# Redesigning a minibinder against a ribonuclease P protein, step by step

The target is the ribonuclease P protein component from the Terrabacteria group, possibly a single domain of it.

Target sequence: MNRKYSLKKNRDIEKLIQAKHSVGNKYYAIYYQSGDLKIAVSPSRKIKSAVARNYEKRVAKEILRPLLPNLSGITMLLIIKNTVQELSFIEKKDQIEFLIKKIIKEKK

Starting binder sequence: HNAGEEATARLIRAARRFVRVIIEAAAEIPEDDENAEDLLEVLLDMLEGYRAELSAMASNEEVEEAKEEAEEAMEQIEYKIEILEQSQ

Folding the sequences together gives this model.
């Protein structure tokens, strides 16, 4: 069962796209809006291995977990691009934190 | 019929609304959004998951119609991805 397409997430995704707030780089993209703290993480289909997709999803969630106190009042979708497979854990952390800092500055 | 059929019918109707939501969302992605291809791929993955759930159900006219709608939506999104890749 693929939880990424749940009706609850689908409605949240439509709203995120309509809000047109996004930040991104070569490795990740984040669509966001004001709202309850909800985070969805979606690995790119270009990551062909299900094992690799699950791994990158777990890594991204682990990096986001300590940042959640700073994300109160934000609903977001984080997209993991295929290029992340080039990065170490520390490099992934830096890339995600950079985008999160941009979001926090904009919401202030 | 039984309670299982009512639950299945509710799931099918919700899934058909999902397909419409996804197509509308895909249409609203700006042409110059540098993340458009990656977002379209996320929407495509969601449609694939929906189709997989429908394929696990007992077949009937509503299930097959919902599967066809999901497949048509996937084709539309795949076409938009192809166009974006060609323009780069």

Every structure and every effect on binding described here was computed; none was measured in an experiment.

## 1. Val21→Leu with Ala25→Leu

For the variant carrying Val21→Leu and Ala25→Leu, the predicted strength of binding shrank, so the starting design remained the parent sequence. Both residues sit on the binder's first helix, and both edits lengthened an aliphatic side chain. Neither the parent nor the variant had a modelled pose firm enough to trust, so no contacts can be compared. The drop is left unexplained, and it cannot be assigned to either edit.

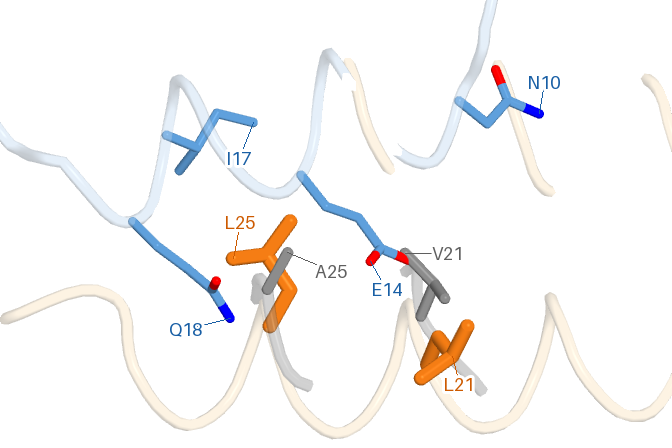
Binder edits Val21→Leu and Ala25→Leu, old side chains gray and new ones orange, with target residues Asn10, Glu14, Ile17 and Gln18 in blue. Throughout, dashed lines are the polar contacts of just the one model drawn; a bond that most other predictions lack is treated as absent in the text.

## 2. Glu41→Lys with Glu53→Val

The predicted affinity of the variant with Glu41→Lys and Glu53→Val, set against the running best, came out behind, and the parent sequence did not change. Both positions are on the binder's second helix. One edit swapped a negative charge for a positive one; the other replaced an acid with a small hydrophobic residue. Again there was no reliable pose before or after. The target is rich in lysine and arginine, so losing two acids may have hurt through charge alone, but no contact confirms that.

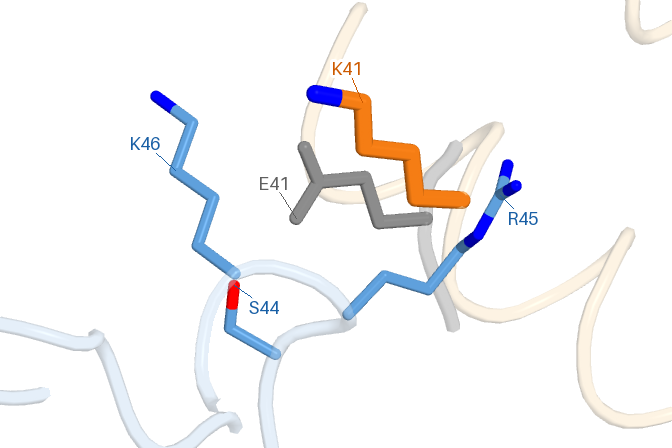
Binder edit Glu41→Lys near target residues Ser44, Arg45 and Lys46.

## 3. Leu44→Phe

Per the run, Leu44→Phe appeared to be neutral for predicted binding, and the edit was not kept. Residue 44 lies on the binder's second helix. The parent offered no dependable contacts to compare, while in the variant's model the new phenylalanine rested against the target's Arg45. An aromatic ring can lie against an arginine side chain, but here that contact brought no predicted gain.

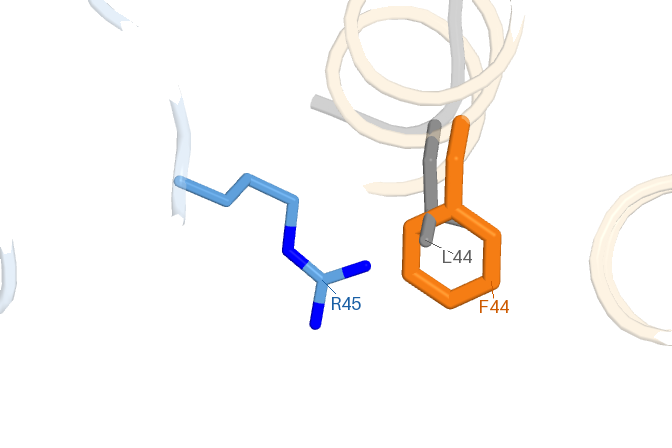
Binder edit Leu44→Phe beside target residue Arg45.

## 4. Asn35→Phe

Computationally, the binder carrying Asn35→Phe bound favorably compared with the running best, and it became the new parent sequence. Position 35 is in a loop of the binder. The asparagine had no trustworthy modelled contacts. The phenylalanine was placed against a broad patch of the target: Ser22, Val23, Gly24, Ala29, Tyr31 and Lys81. Much of that patch is nonpolar or aromatic, so a large hydrophobic ring probably suits it better than a small polar amide.

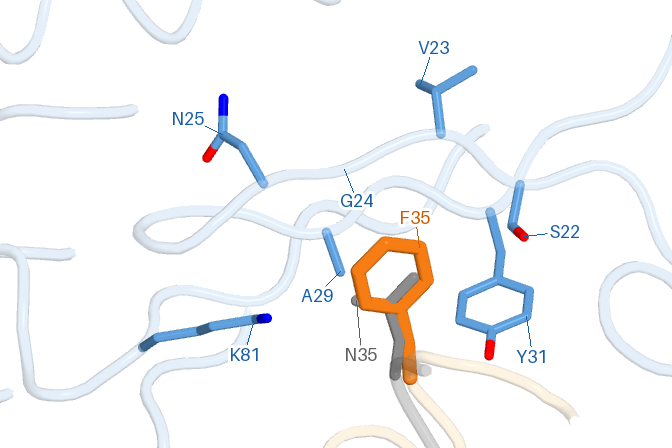
Binder edit Asn35→Phe with target residues Ser22, Val23, Gly24, Asn25, Ala29, Tyr31 and Lys81.

## 5. Met57→Ile

Scoring Met57→Ile suggested unchanged predicted binding to the target, and the parent sequence stood. Residue 57 is in a binder loop. Neither the methionine nor the isoleucine made a lasting contact with the target, which fits the flat result: one hydrophobic side chain replaced another away from the interface.

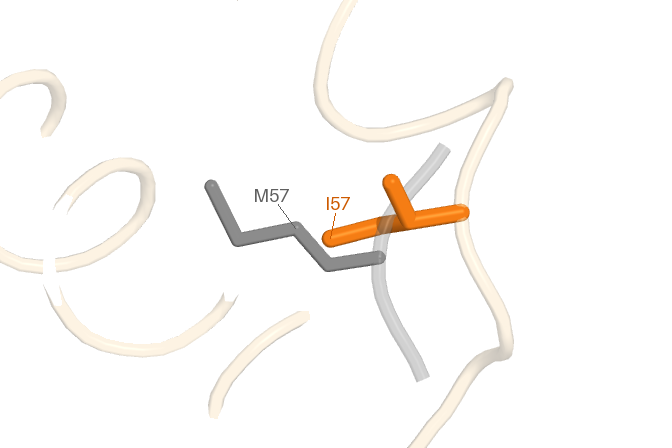
Binder edit Met57→Ile, with no target residue close enough to be drawn.

## 6. Glu53→Met

For the Glu53→Met variant, the predicted strength of binding persisted, and the edit was not carried forward. This position, on the second helix, had been changed once before, to valine alongside Glu41→Lys. With a usable pose now available, neither glutamate nor methionine held a consistent contact with the target. Swapping the acid for a hydrophobic residue therefore probably had little to act on.

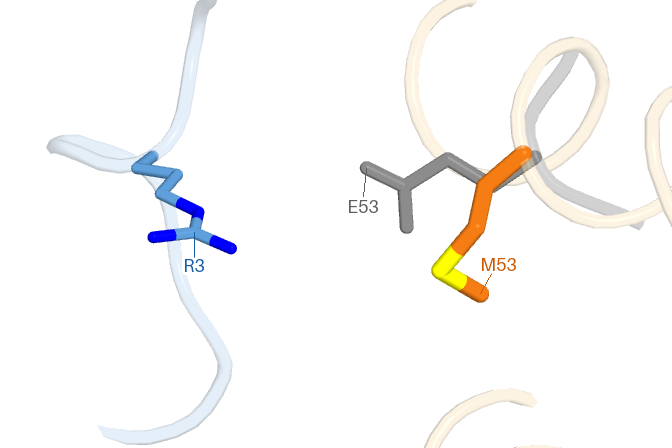
Binder edit Glu53→Met, with target residue Arg3 drawn.

## 7. Phe18→Ile

The predicted affinity of the Phe18→Ile variant, set against the running best, came out even, so Phe18 stayed. Residue 18 is on the binder's first helix, where the phenylalanine lay against the target's Asn10. The isoleucine kept that contact and added one with Leu7. Both side chains are hydrophobic, so the edit probably changed the shape of the contact more than its character.

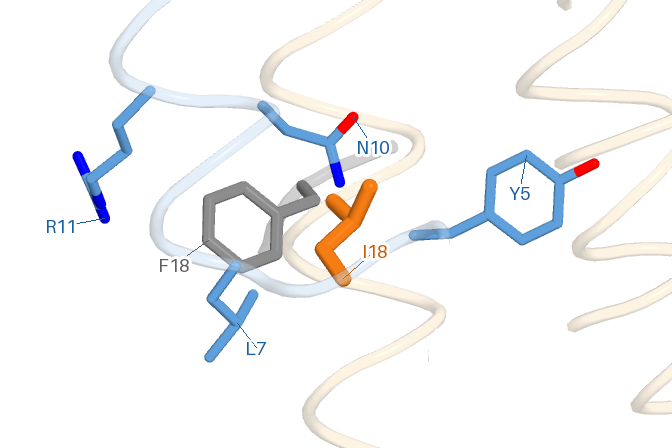
Binder edit Phe18→Ile with target residues Tyr5, Leu7, Asn10 and Arg11.

## 8. Leu11→Phe

Per the run, Leu11→Phe appeared to be neutral for predicted binding, and the parent sequence kept its leucine. Position 11 is also on the first helix. The leucine only grazed the target's Leu7, and the phenylalanine had no stable contact at all. With so little contact to lose, an unchanged prediction is unsurprising.

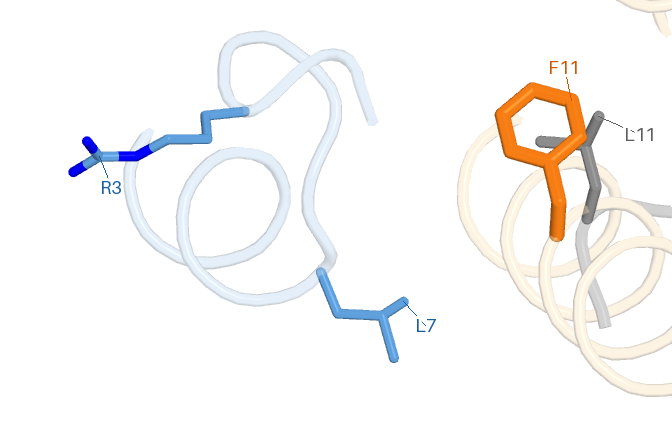
Binder edit Leu11→Phe with target residues Arg3 and Leu7.

## 9. Glu37→Leu

Computationally, the binder carrying Glu37→Leu bound comparably to the running best, and the edit was dropped. On the second helix, Glu37 formed a salt bridge with the target's Lys46. Leucine cannot carry a charge, and it made no steady contact in exchange. The pairing of opposite charges is chemically sensible, but this one seems to have added little to the prediction.

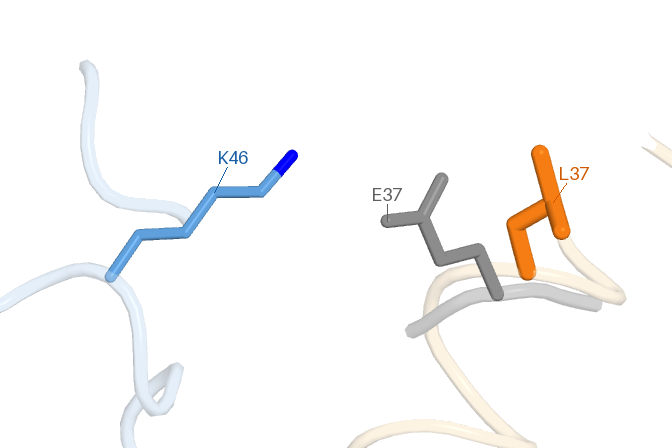
Binder edit Glu37→Leu with target residue Lys46.

## 10. Phe18→Glu with Ala36→Gly

Scoring Phe18→Glu together with Ala36→Gly suggested better predicted binding to the target, and the pair entered the parent sequence. On the first helix, Phe18 had rested against the target's Asn10; Glu18 stayed in touch with it and added a hydrogen bond. On the second helix, residue 36 made only marginal contact with the target's Tyr31, as alanine and as glycine alike. A polar partner for Asn10 may have helped, but the edits were never separated, so the credit stays shared.

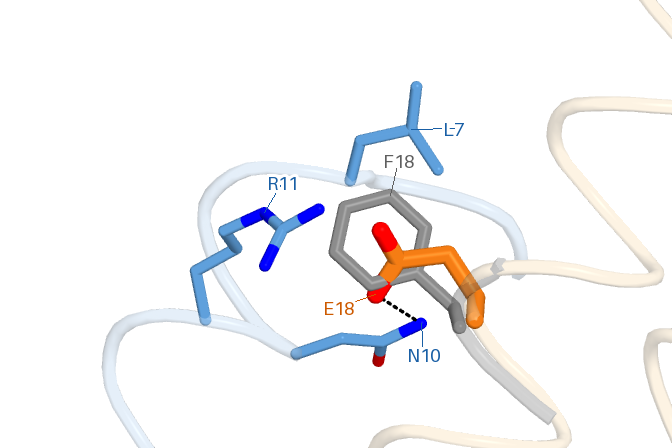
Binder edit Phe18→Glu with target residues Leu7, Asn10 and Arg11.

## 11. Met46→Ile

For the Met46→Ile variant, the predicted strength of binding grew, and the edit was carried forward. Met46, on the second helix, had lain against the target's Asn10 and Ile13, whereas Ile46 touched both only lightly. Elsewhere, the binder's Leu43 gained contact with the target's Ile17, while Glu18 lost its packing against Asn10. These changes pull in different directions, and the contacts do not clearly explain the improvement.

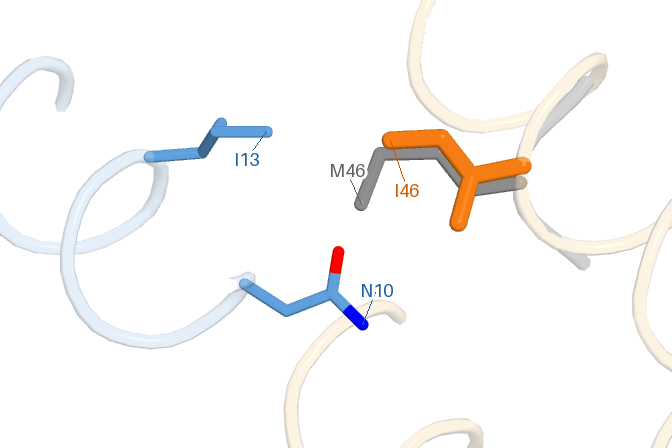
Binder edit Met46→Ile with target residues Asn10 and Ile13.

## 12. Glu28→Leu with Glu48→Ser

The predicted affinity of the variant with Glu28→Leu and Glu48→Ser, set against the running best, came out even, and neither edit was kept. Glu28, at the first helix, hydrogen-bonded to and packed against the target's Gln18, but sat near the negatively charged Glu14. Leu28 lay against Glu14 and Gln18, and its backbone hydrogen-bonded to Lys20. On the second helix, residue 48 had only slight contact with Arg45 before and after. Leu43 also lost its contact with Ile17. Relief from the repulsion between acids may have offset the lost side-chain hydrogen bond.

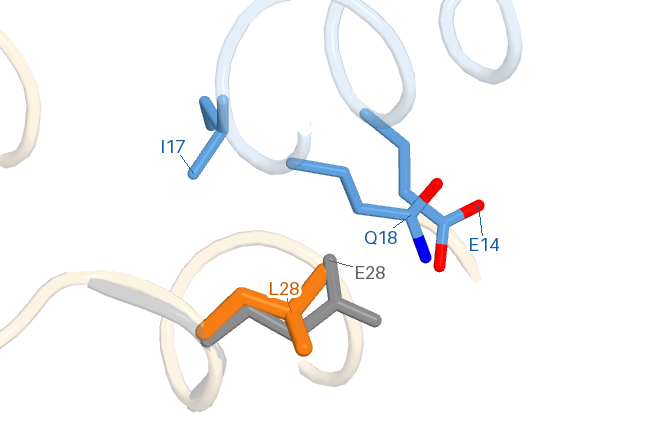
Binder edit Glu28→Leu with target residues Glu14, Ile17 and Gln18.

## 13. Glu18→Tyr with Asp45→Glu

Per the run, Glu18→Tyr with Asp45→Glu appeared to compromise predicted binding severely, and the parent sequence was retained. On the first helix, Glu18's hydrogen bond to the target's Asn10 gave way to tyrosine packing on Asn10 and Arg11. Nearby, the binder's Val21 lost Asn10 and Arg11 and moved onto Glu14, and Ile22 lost Asn10. On the second helix, residue 45 still lay against the target's Arg45, but its salt bridge switched from Arg45 to Arg53. The bulk of tyrosine may have crowded out its neighbors, though the two edits cannot be told apart.

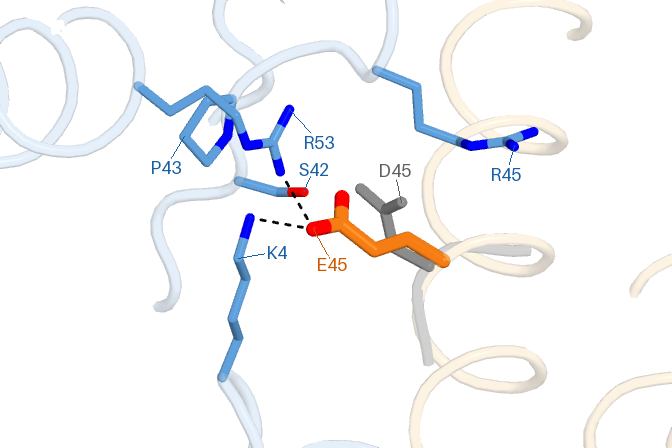
Binder edit Asp45→Glu with target residues Lys4, Ser42, Pro43, Arg45 and Arg53.

## 14. Glu28→Ser with Asp38→Phe

Computationally, the binder carrying Glu28→Ser and Asp38→Phe bound far less favorably than the running best, and both edits were rejected. Ser28 kept only a faint contact with the target's Ile17, giving up Glu28's hydrogen bond and packing at Gln18. On the second helix, Asp38 had packed against Ile79 and Lys81 and formed a salt bridge with Lys81. Phe38 covered Ser44, Ile79 and Lys81 but could not pair with the lysine's charge. Elsewhere, Val21 exchanged Arg11 for Glu14, and Asp45 lost its packing on Arg45. New contacts from Tyr50 to Asn10, and from Glu41's side chain to the backbone of Arg45, did not rescue the prediction. Losing the charge pair at Lys81 may have mattered, but the edits came together.

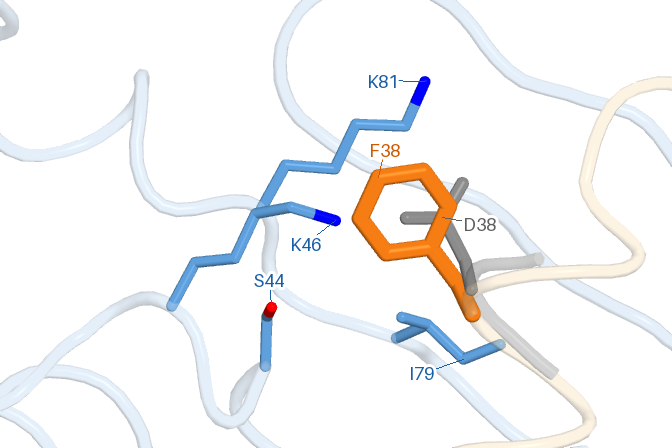
Binder edit Asp38→Phe with target residues Ser44, Lys46, Ile79 and Lys81.

## 15. His1→Ser with Leu39→Met

Scoring His1→Ser with Leu39→Met suggested better predicted binding to the target, and both edits joined the parent sequence. Residue 1, in the loop at the binder's start, had no steady contact either way. On the second helix, Leu39 had packed against the target's Ile17, Tyr31 and Ile79; Met39 kept the first two and exchanged Ile79 for Leu77. Leu43 lost its contact with Ile17. Methionine preserved the hydrophobic character this pocket seems to favor, but that does not explain why it would surpass leucine, nor was it tested alone.

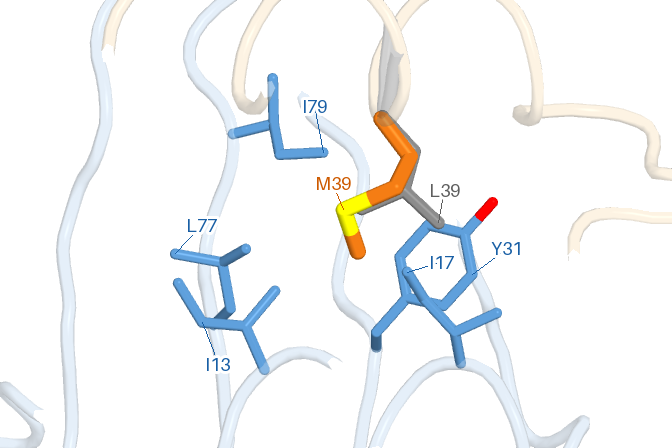
Binder edit Leu39→Met with target residues Ile13, Ile17, Tyr31, Leu77 and Ile79.

## 16. Leu11→Phe with Ala25→Tyr

For the variant carrying Leu11→Phe and Ala25→Tyr, the predicted strength of binding shrank greatly, and the parent sequence was left as it was. Both positions are on the first helix. Phe11 now lay against the target's Arg3, where Leu11 had no steady contact. Ala25 had packed on Glu14; Tyr25 did so too and added a hydrogen bond. Yet Val21 lost both Asn10 and Arg11, despite new contacts from Val42 to Leu77 and from Glu85 to Lys46. Leu11→Phe had been neutral alone in an earlier parent, so the bulk of Tyr25 is the likelier problem, though this is not proven.

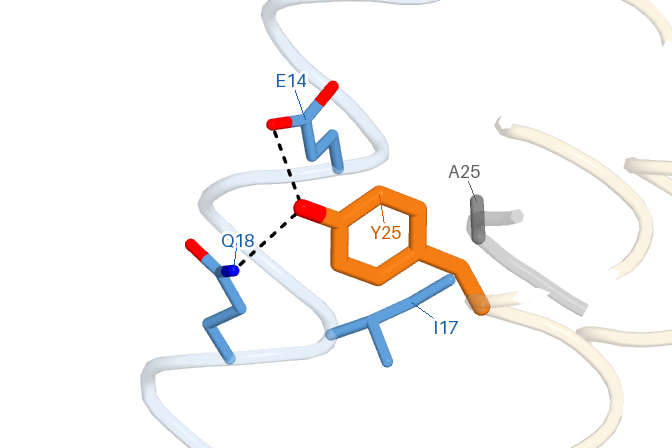
Binder edit Ala25→Tyr with target residues Glu14, Ile17 and Gln18.

## The final design

The best design overall is the parent sequence left by step 15. It carries His1→Ser, Phe18→Glu, Asn35→Phe, Ala36→Gly, Leu39→Met and Met46→Ile, and its predicted binding is far better than the starting design's.

Final binder sequence: SNAGEEATARLIRAARREVRVIIEAAAEIPEDDEFGEDMLEVLLDILEGYRAELSAMASNEEVEEAKEEAEEAMEQIEYKIEILEQSQ

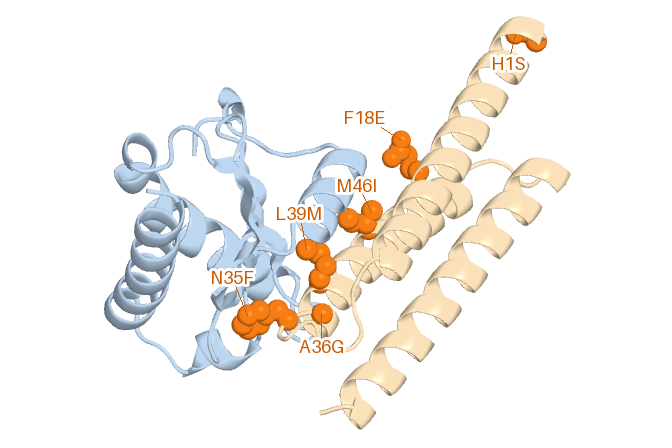
The whole final complex, target pale blue and binder pale orange, with the side chains that differ from the start as orange spheres.

## What this target wants from a binder

The predictions favor a large hydrophobic residue at binder position 35, facing the target's Val23, Gly24, Ala29 and Tyr31. This is the clearest lesson, because Asn35→Phe was tested alone. Position 39 should stay hydrophobic, against Ile17, Tyr31 and Leu77; methionine is a reasonable choice, though its advantage over leucine was never isolated.

Around that core, the target's basic residues call for acids. In the final model, Asp38 pairs with Lys81, Asp45 with Arg45 and Arg53, and Glu48 with Arg45. Keeping Asp38 and Asp45 is prudent, since both variants that altered them fared much worse, each with a second edit. Not every charge pair counts equally: Glu37 could lose its partner Lys46 without a predicted penalty.

On the first helix, the predictions favor modest side chains at 21 and 25, beside Asn10, Arg11 and Glu14, and a glutamate at 18 to hydrogen-bond with Asn10. Tyrosine at 18 or 25 is best avoided, with the caution that each was tried alongside another edit. Position 28 accepted leucine in place of glutamate, but serine there accompanied a large loss. At 46, isoleucine is favored over methionine for reasons the contacts do not show. Edits at 53 and 57, away from steady contact, offer little to gain.